# Designing a nanobody against a nuclear transport factor 2 family protein

A tryptophan on a target loop, accompanied by tyrosine, histidine and valine from the neighbouring strands, marked the site studied here. The target was a nuclear transport factor 2 family protein from Pseudoclavibacter, and the binder was a 120-residue nanobody. Every structure and binding outcome below came from a model, and none was measured.

Target sequence: MPIDHDLLVHVETSLARAQDGATVRRWAHPDAIFVVPGFVLGLDDYAGALDVSEEWDRIEVEHDRTVRVGDDAVAVVSRFTGLRGDRVYRADTVSTYVDTVEGPRLVTHQHTPEWTPDDEPR

Starting nanobody: QVQLQESGGGLVQPGGSLRLSCAASGSLFRVIETGWYRQTPGNQRELVATIDSDGRKNYADSLKGRFTISRENAENTVYLQMNSLKPEDTAIYYCKYRDESYGLFIIHYWGQGTQVTVSS

Co-folded model of the target and the binder:
């Protein structure tokens, strides 16, 4: 009856490691919202950007916690680290999943990047 | 939509010089690297030179010393100064921008190319 937390930790790890849009589309609700640095994207824009983006050289995902939201939703909190050459991207992420008749679906995914002085616009 | 426009190509004699320019228009987010590549018929594009947002430059080993990459302060234009040109430098030259889109994705943009022909 309750949403399976262990499943969602695995799903979130798979989503965080995804470097193509198909993986995201498999788990995302059609109306999912992706909050990325400076922008709010819908599923098609986020998945589309993944399909054409340069891949990460290395991805590390560290699960932090899950938070139950009523009976039908779970927020999954993780830390994402991605490497491209000598550039490092780190963010805390929050993904919210809701239970549906077809199983759990991602409805929100948010990055909060680690702040550094080098992240200022030029 | 992002569009890249190369210019400055043409016919030149061996030992001559050309300066290629590439101007970008459209919605770029944060350009982290720009560069020049070249291609001869039947071959893959090969790296010529890159310059990153910190001003670090990289050159193909065989071209070091003859070609200089630079960009103007606006970061929307990149240049390739080509000196001491040889017939083997004959190719189509393409510029490339690596843009960090949406603060997270790196999208590659390519120009249409400009022909450089070095012949006596």
């Amino acid at each position: 009856m309750p949403i399976d937390h262990d499943l969602l930790v695995h799903v979130e790890t798979s989503l965080a490691r995804a470097q193509d849009g198909a993986t995201v589309r498999r788990w995302a609700h059609p109306d999912a919202i992706f909050v990325v640095p400076g922008f709010v994207l819908g599923l098609d824009d986020y998945a589309g950007a993944l399909d054409v983006s340069e891949e990460w050289d290395r991805i590390e995902v560290e699960h932090d916690r899950t938070v139950r939201v009523g009976d039908d939703a779970v927020a999954v909190v993780s830390r994402f680290t991605g490497l491209r050459g000598d550039r490092v991207y780190r963010a805390d992420t929050v993904s919210t999943y809701v239970d549906t008749v077809e199983g759990p679906r991602l409805v929100t995914h948010q990055h909060t990047p680690e702040w550094t002085p080098d992240d200022e616009p030029r | 939509q992002v569009q890249l426009q190369e210019s400055g190509g043409g016919l030149v004699q061996p030992g001559g010089s050309l300066r290629l320019s590439c101007a970008a228009s459209g919605s770029l987010f944060r350009v982290i690297e720009t560069g020049w590549y070249r291609q001869t018929p039947g071959n893959q594009r090969e790296l010529v030179a890159t310059i990153d947002s910190d001003g670090r430059k990289n050159y193909a080993d065989s071209l070091k010393g003859r070609f200089t990459i630079s960009r103007e302060n606006a970061e929307n234009t990149v240049y390739l100064q080509m000196n001491s040109l040889k017939p083997e430098d004959t190719a189509i030259y393409y510029c490339k921008y690596r843009d960090e889109s949406y603060g997270l994705f790196i999208i590659h943009y390519w120009g249409q190319g400009t022909q450089v022909t070095v012949s006596s």

Numbering runs sequentially along each chain rather than following an antibody scheme. The starting nanobody engaged the target mainly through its CDR3 loop, with help from CDR1. Each design was built on and compared with the best so far, called the working design. Replaced residues always belong to the binder, and the partners they touched belong to the target.

## 1. Positions 100 and 102

Asparagine went in place of Glu100, which formed a salt bridge with target Arg87, and methionine in place of Tyr102, which packed against Phe39, Leu41 and Ala49. The bottom line was poorer predicted binding.

The pose shifted, Asn100 found no steady partner, and Met102 lay against Pro37. Binder Arg98 also lost its salt bridge to target Glu54. New backbone hydrogen bonds to target Pro37 and Arg84 apparently did not compensate.

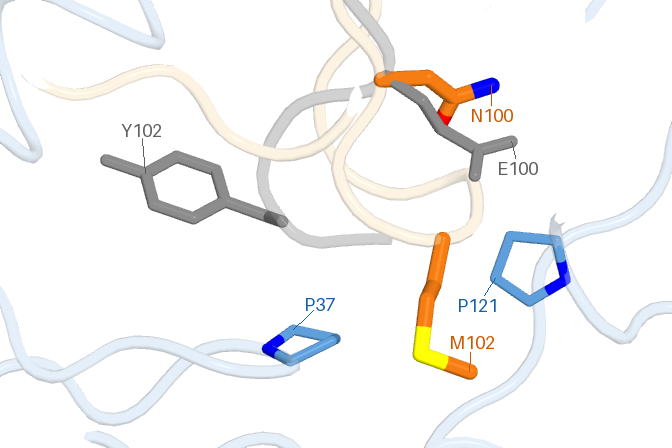
Methionine for Tyr102 and asparagine for Glu100, with the old binder laid onto the new pose: old side chains gray, new ones orange, and target Pro37 and Pro121 blue. The close-ups each come from a single predicted structure, whose polar contacts are dashed; some don't hold up in repeat predictions, and the text doesn't count them.

## 2. Positions 103 and 105

Alanine went in place of Gly103, which grazed target Pro37 and Tyr89, and proline in place of Phe105, which rested on Tyr46, Ala49, Leu50 and Ser53. With these replacements, binding was expected to decrease sharply.

No reliable pose emerged. Both replacements restrict the backbone, so the loop may have been unable to adopt its bound shape.

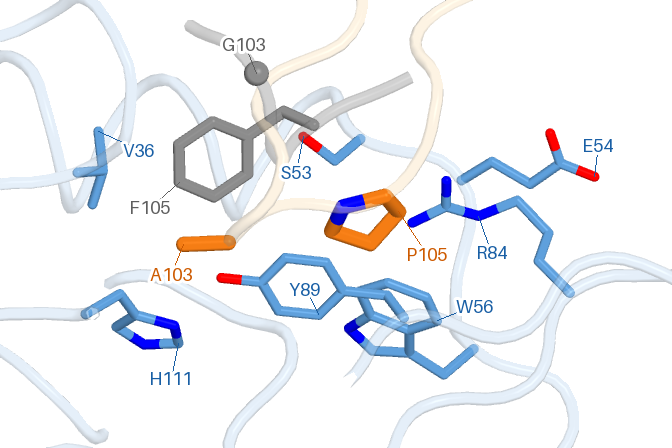
Proline for Phe105 and alanine for Gly103, with target Val36, Ser53, Trp56 and Tyr89.

## 3. Positions 29, 103 and 106

Tyrosine went in place of Phe29, which touched target Phe39, and leucine in place of the lightly engaged Gly103. Tryptophan went in place of Ile106, which packed against Glu54 and Arg84 and hydrogen-bonded through its backbone to Ser53 and Glu54. The modelled complex appeared far less stable than the working design's.

The binder could not be placed with confidence. Added bulk at 103 or 106 may have crowded the loop.

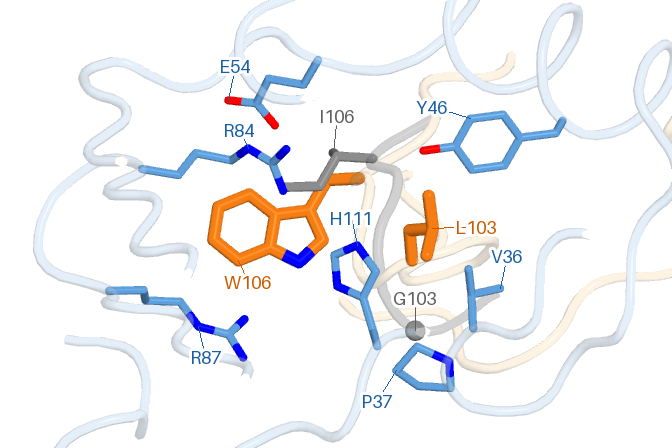
Tryptophan for Ile106 and leucine for Gly103, with target Pro37, Glu54 and Arg84.

## 4. Positions 105, 106 and 107

Valine went in place of Phe105, histidine in place of Ile106, and asparagine in place of Ile107. The old residues covered the target's helix and adjoining loop, with Ile107 on Val52 and Ser53. The result was much poorer predicted binding.

The pose was uncertain. Shortening one hydrophobic side chain and making its neighbours polar probably removed too much nonpolar packing.

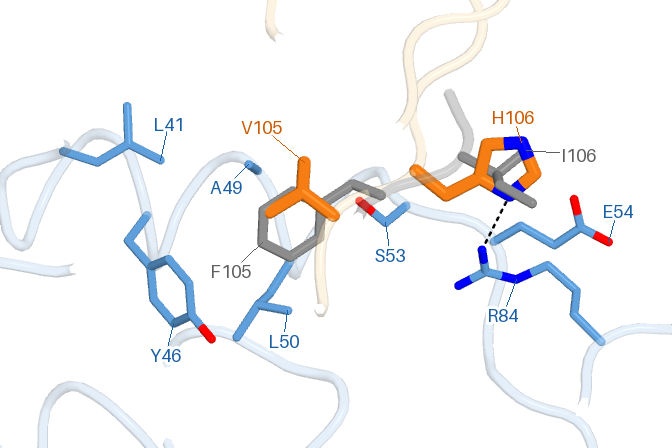
Histidine for Ile106 and valine for Phe105, with target Ala49, Leu50, Ser53 and Glu54.

## 5. Positions 102 and 105

Isoleucine went in place of Tyr102 and tyrosine in place of Phe105, two rings that shared target Ala49. Binding was expected to fall well below that of the working design.

No dependable arrangement was found. A hydroxyl at 105 might be costly to bury near target Leu50, but its effect could not be separated from the isoleucine's.

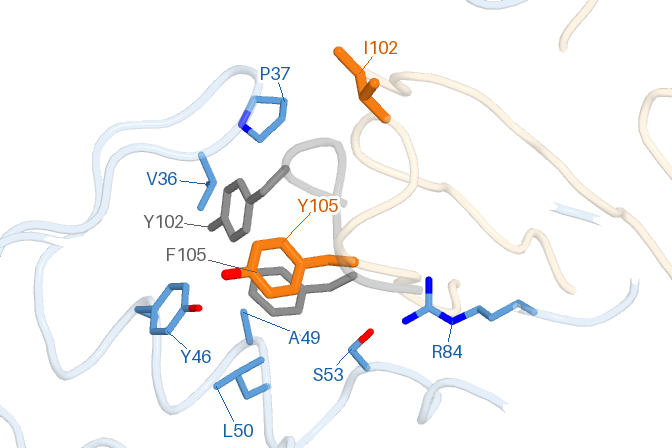
Tyrosine for Phe105 and isoleucine for Tyr102, with target Tyr46, Ala49 and Leu50.

## 6. Positions 56, 102 and 106

Lysine went in place of the binder's CDR2 Arg56, which brushed target Asp86. Serine went in place of Tyr102, by Phe39, and proline in place of Ile106, by Ser53 and Glu54. Carrying these, the complex appeared much less stable in the model.

Its geometry remained unresolved. Proline has no amide hydrogen to donate, so it may have disrupted the backbone pairing at 106.

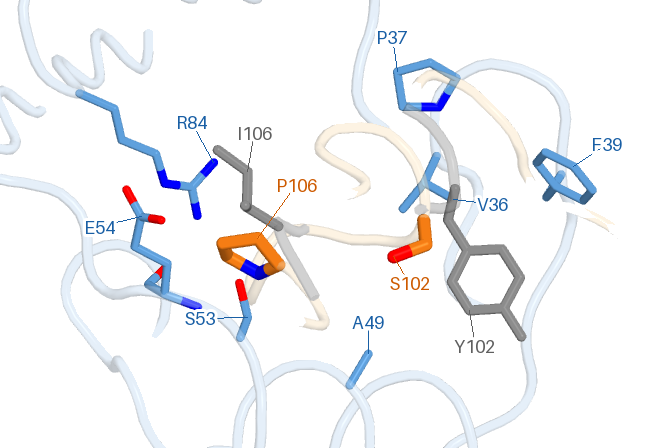
Serine for Tyr102 and proline for Ile106, laid onto the earlier design's pose, with target Phe39, Ser53 and Glu54.

## 7. Positions 32, 104 and 105

Threonine went in place of Ile32, which barely reached target Arg87. Phenylalanine went in place of Leu104, which sat among Val36, Trp56, Tyr89 and His111, and leucine in place of Phe105 on the target helix. The bottom line was improved predicted binding, and this became the working design.

Phe104 kept the leucine's partners and backbone hydrogen bond to target Arg84, adding Gln19 and Pro37. Leu105 packed against Val36, Ala49 and Leu50, while Thr32 made no steady contact. As the pose shifted, binder Phe29 gained Leu41 and Ala49, Ser101 hydrogen-bonded to the Pro37 backbone, and Arg98 lost its salt bridge. Binder Arg30 also left the like-charged Arg87. A ring probably filled the aromatic pocket better, although no replacement was tested alone.

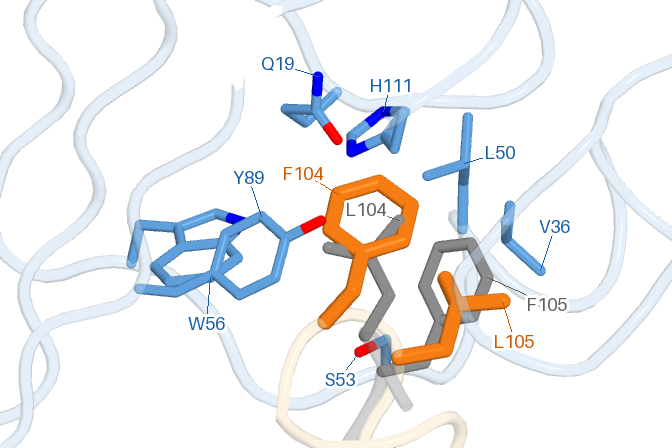
Phenylalanine for Leu104 and leucine for Phe105, with target Gln19, Val36, Leu50, Trp56, Tyr89 and His111.

## 8. Positions 98 and 108

Isoleucine went in place of Arg98, now without a steady partner, and asparagine in place of His108, which packed against and hydrogen-bonded to target Glu54. Binding was expected to stay about level, and the working design was retained.

Ile98 was also unengaged, and Asn108 only brushed Glu54. The histidine's hydrogen bond therefore seemed dispensable, perhaps because water competed for it.

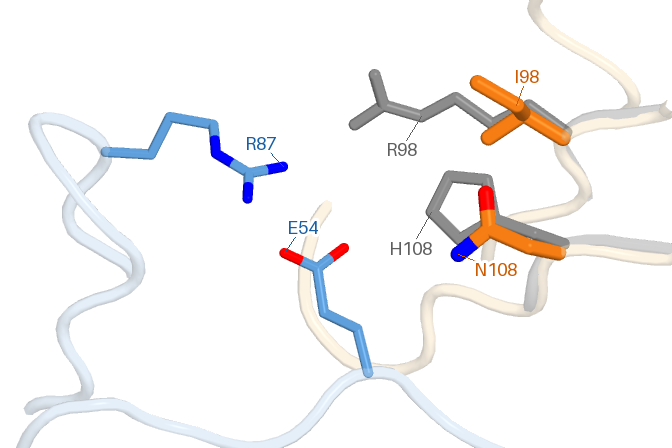
Asparagine for His108 and isoleucine for Arg98, with target Glu54 and Arg87.

## 9. Positions 29 and 104

Alanine went in place of Phe29, which covered target Phe39, Leu41 and Ala49, and histidine in place of Phe104 in the Trp56 pocket. The modelled complex appeared far less stable.

No trustworthy pose remained. Truncating one ring and making the other smaller and polar probably weakened both hydrophobic anchors.

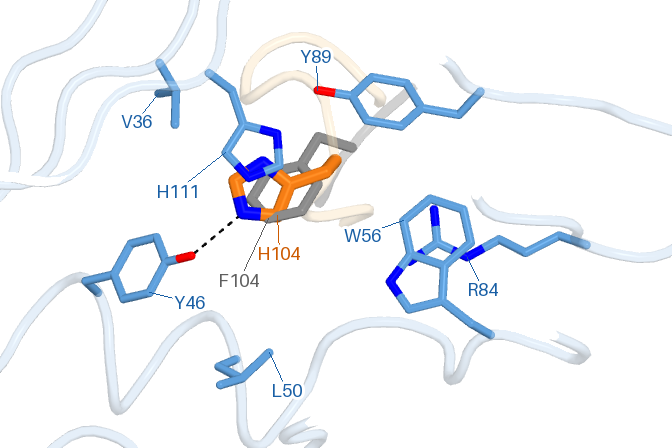
Histidine for Phe104, with target Val36, Trp56, Tyr89 and His111.

## 10. Positions 101, 102 and 107

Arginine went in place of Ser101, which hydrogen-bonded to target Pro37. Phenylalanine went in place of Tyr102, now against Pro37, Gly38 and Phe39, and asparagine in place of Ile107, against Ala49, Val52 and Ser53. Predicted binding was much poorer.

The model settled on no convincing pose. Losing the serine hydroxyl or putting a polar amide against the helix could each have contributed.

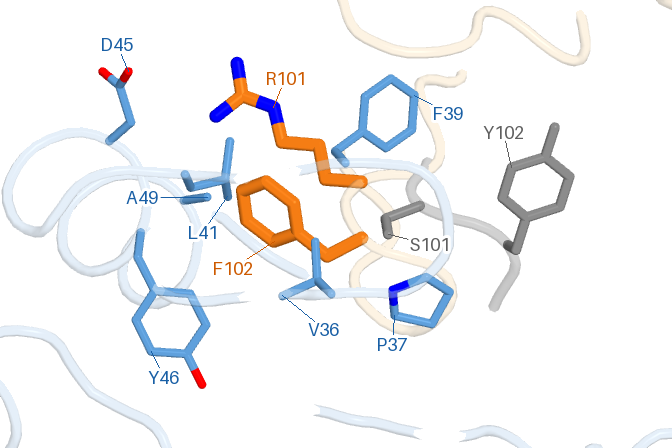
Phenylalanine for Tyr102 and arginine for Ser101, laid onto the earlier design's pose, with target Pro37, Phe39 and Ala49.

## 11. Positions 30, 101 and 102

Tyrosine went in place of Arg30, which grazed target Phe39. Lysine went in place of Ser101 and arginine in place of Tyr102, both beside Pro37. Binding was expected to decrease greatly.

Tyr30 reached Pro121, Lys101 lay on Gly38 and Phe39, and Arg102 touched Pro37. Salt bridges formed from binder Arg98 to Glu54 and Glu100 to Arg87. However, the Pro37 hydrogen bond vanished, Phe29 lost Leu41 and Ala49, and Leu105 lost Val36, suggesting that charge pairs could not make up for close packing.

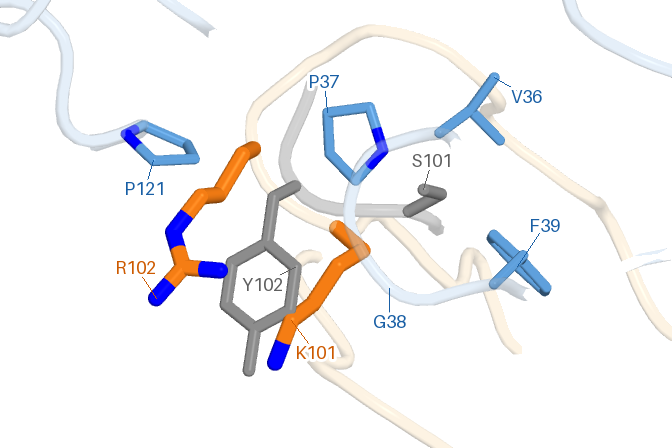
Arginine for Tyr102 and lysine for Ser101, with target Pro37, Gly38, Phe39 and Pro121.

## 12. Positions 29, 101 and 102

Tyrosine went in place of Phe29, threonine in place of Ser101, and lysine in place of Tyr102. All the old residues touched target Phe39. The modelled complex appeared about as stable as the working design's, and the replacements were not kept.

Tyr29 held Phe39 and Leu41 but not Ala49. Thr101 packed against Val36 and Phe39 without the Pro37 hydrogen bond, while Lys102 touched Pro37 and formed a salt bridge with Asp119. Gains and losses plausibly cancelled.

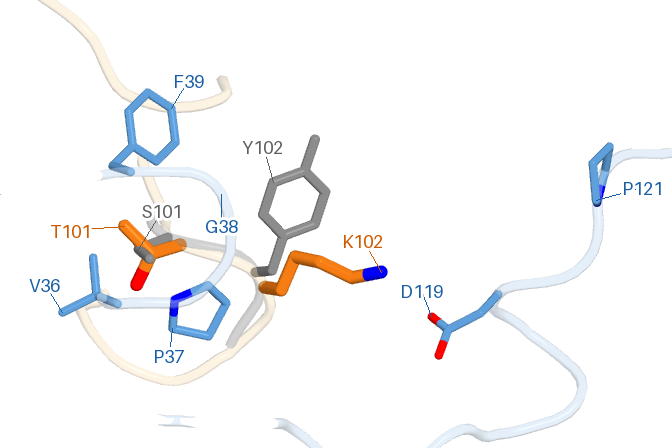
Lysine for Tyr102 and threonine for Ser101, with target Val36, Pro37, Phe39 and Asp119.

## 13. Positions 29, 104 and 105

Methionine went in place of Phe29, by target Phe39, and tyrosine in place of Phe104, by Trp56. Valine went in place of Leu105, which spanned Val36, Ala49 and Leu50. The bottom line was far poorer predicted binding.

Tyr104 hydrogen-bonded to Gln19 and Tyr46, but Met29 kept only Phe39 and Val105 only Ala49. The thinner packing, or the cost of burying a hydroxyl, probably outweighed the new bonds.

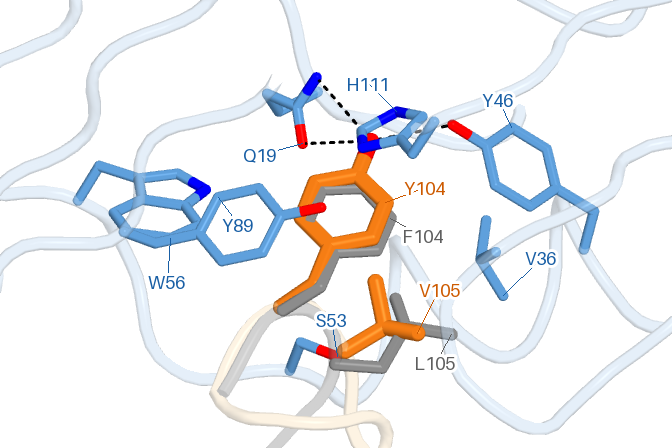
Tyrosine for Phe104 and valine for Leu105, with target Gln19, Val36, Tyr46 and Trp56.

## 14. Positions 98 and 102

Isoleucine went in place of the unengaged Arg98, and glycine in place of Tyr102, which lay along target Pro37, Gly38 and Phe39. Binding was expected to increase, and this became the working design.

Ile98 had no steady partner, and Gly102 only skimmed Pro37 and Tyr89. Binder Phe104 gained Tyr46, while Ser101 stopped packing against Phe39. Since Ile98 had appeared in the neutral design 8, glycine was the likelier cause, perhaps by letting the loop turn more easily. The contacts alone did not explain the gain.

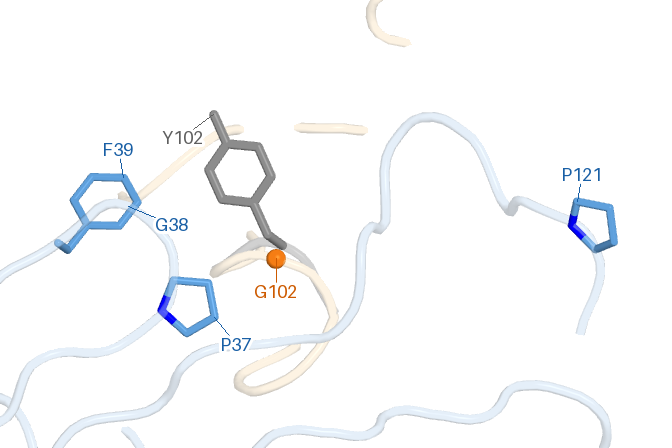
Glycine for Tyr102, with target Pro37, Gly38, Phe39 and Pro121.

## 15. Positions 102, 104 and 107

Lysine went in place of Gly102, near target Pro37, and tyrosine in place of Phe104 in the pocket. Valine went in place of Ile107, which covered Ala49, Val52 and Ser53. The modelled complex appeared less stable.

Lys102 touched Pro37 without a salt bridge, and Val107 retained only Val52. Tyr104 again hydrogen-bonded to Gln19 and Tyr46, but apparently could not offset the lost packing or flexibility.

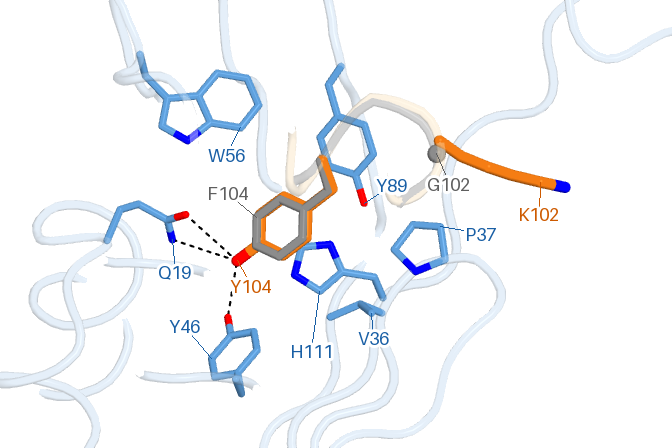
Tyrosine for Phe104 and lysine for Gly102, with target Gln19, Pro37, Tyr46 and Trp56.

## 16. Positions 101, 102 and 104

Tyrosine went in place of Ser101 and tryptophan in place of Gly102, both beside target Pro37. Leucine went in place of Phe104, which filled the Trp56 pocket. Predicted binding was much poorer.

Tyr101 touched Phe39 without the Pro37 hydrogen bond, and Trp102 lay against Pro37 and Pro121. Leu104 missed Gln19, Pro37, Tyr46 and Trp56, while binder Leu105 traded Val36 and Ala49 for Tyr46. The bulky rings may have displaced the loop while leucine underfilled the pocket.

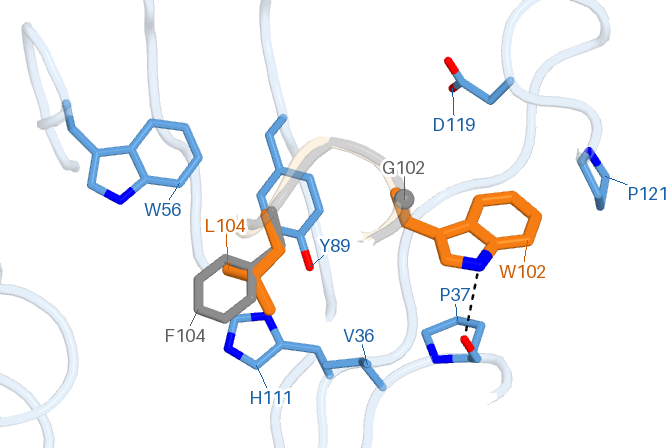
Leucine for Phe104 and tryptophan for Gly102, with target Pro37, Trp56, Tyr89 and Pro121.

## What the target wanted from a binder

Design 14 was the best overall, with a confidently modelled interface and far better predicted binding than the start. It carried Thr32, Ile98, Gly102, Phe104 and Leu105.

Final nanobody: QVQLQESGGGLVQPGGSLRLSCAASGSLFRVTETGWYRQTPGNQRELVATIDSDGRKNYADSLKGRFTISRENAENTVYLQMNSLKPEDTAIYYCKYIDESGGFLIIHYWGQGTQVTVSS

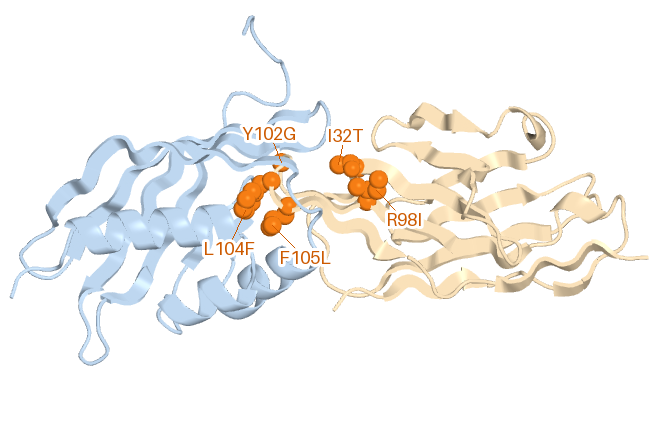
The final complex, with the target pale blue, the binder pale orange, and side chains that differ from the start as orange spheres.

The predictions favored a hydrophobic CDR3 tip, with phenylalanine at 104 in the pocket around target Trp56, Tyr89 and His111. Leucine at 105 and isoleucine at 107 covered the helix around Ala49, while Phe29 covered target Phe39 and Leu41. They also favored a compact turn of Ser101, Gly102 and Gly103, with isoleucine at 106. Hydrogen bonds involving the backbone tied this loop to target Pro37, Ser53, Glu54 and Arg84.

The predictions disfavored designs with proline at 105 or 106, any side chain tried at 103, large residues at 101, polar groups at 104 through 107, or valine at 105 or 107. Extra salt bridges and hydrogen bonds did not rescue lost packing. Because replacements always came in groups, these preferences remained inferences about the individual positions.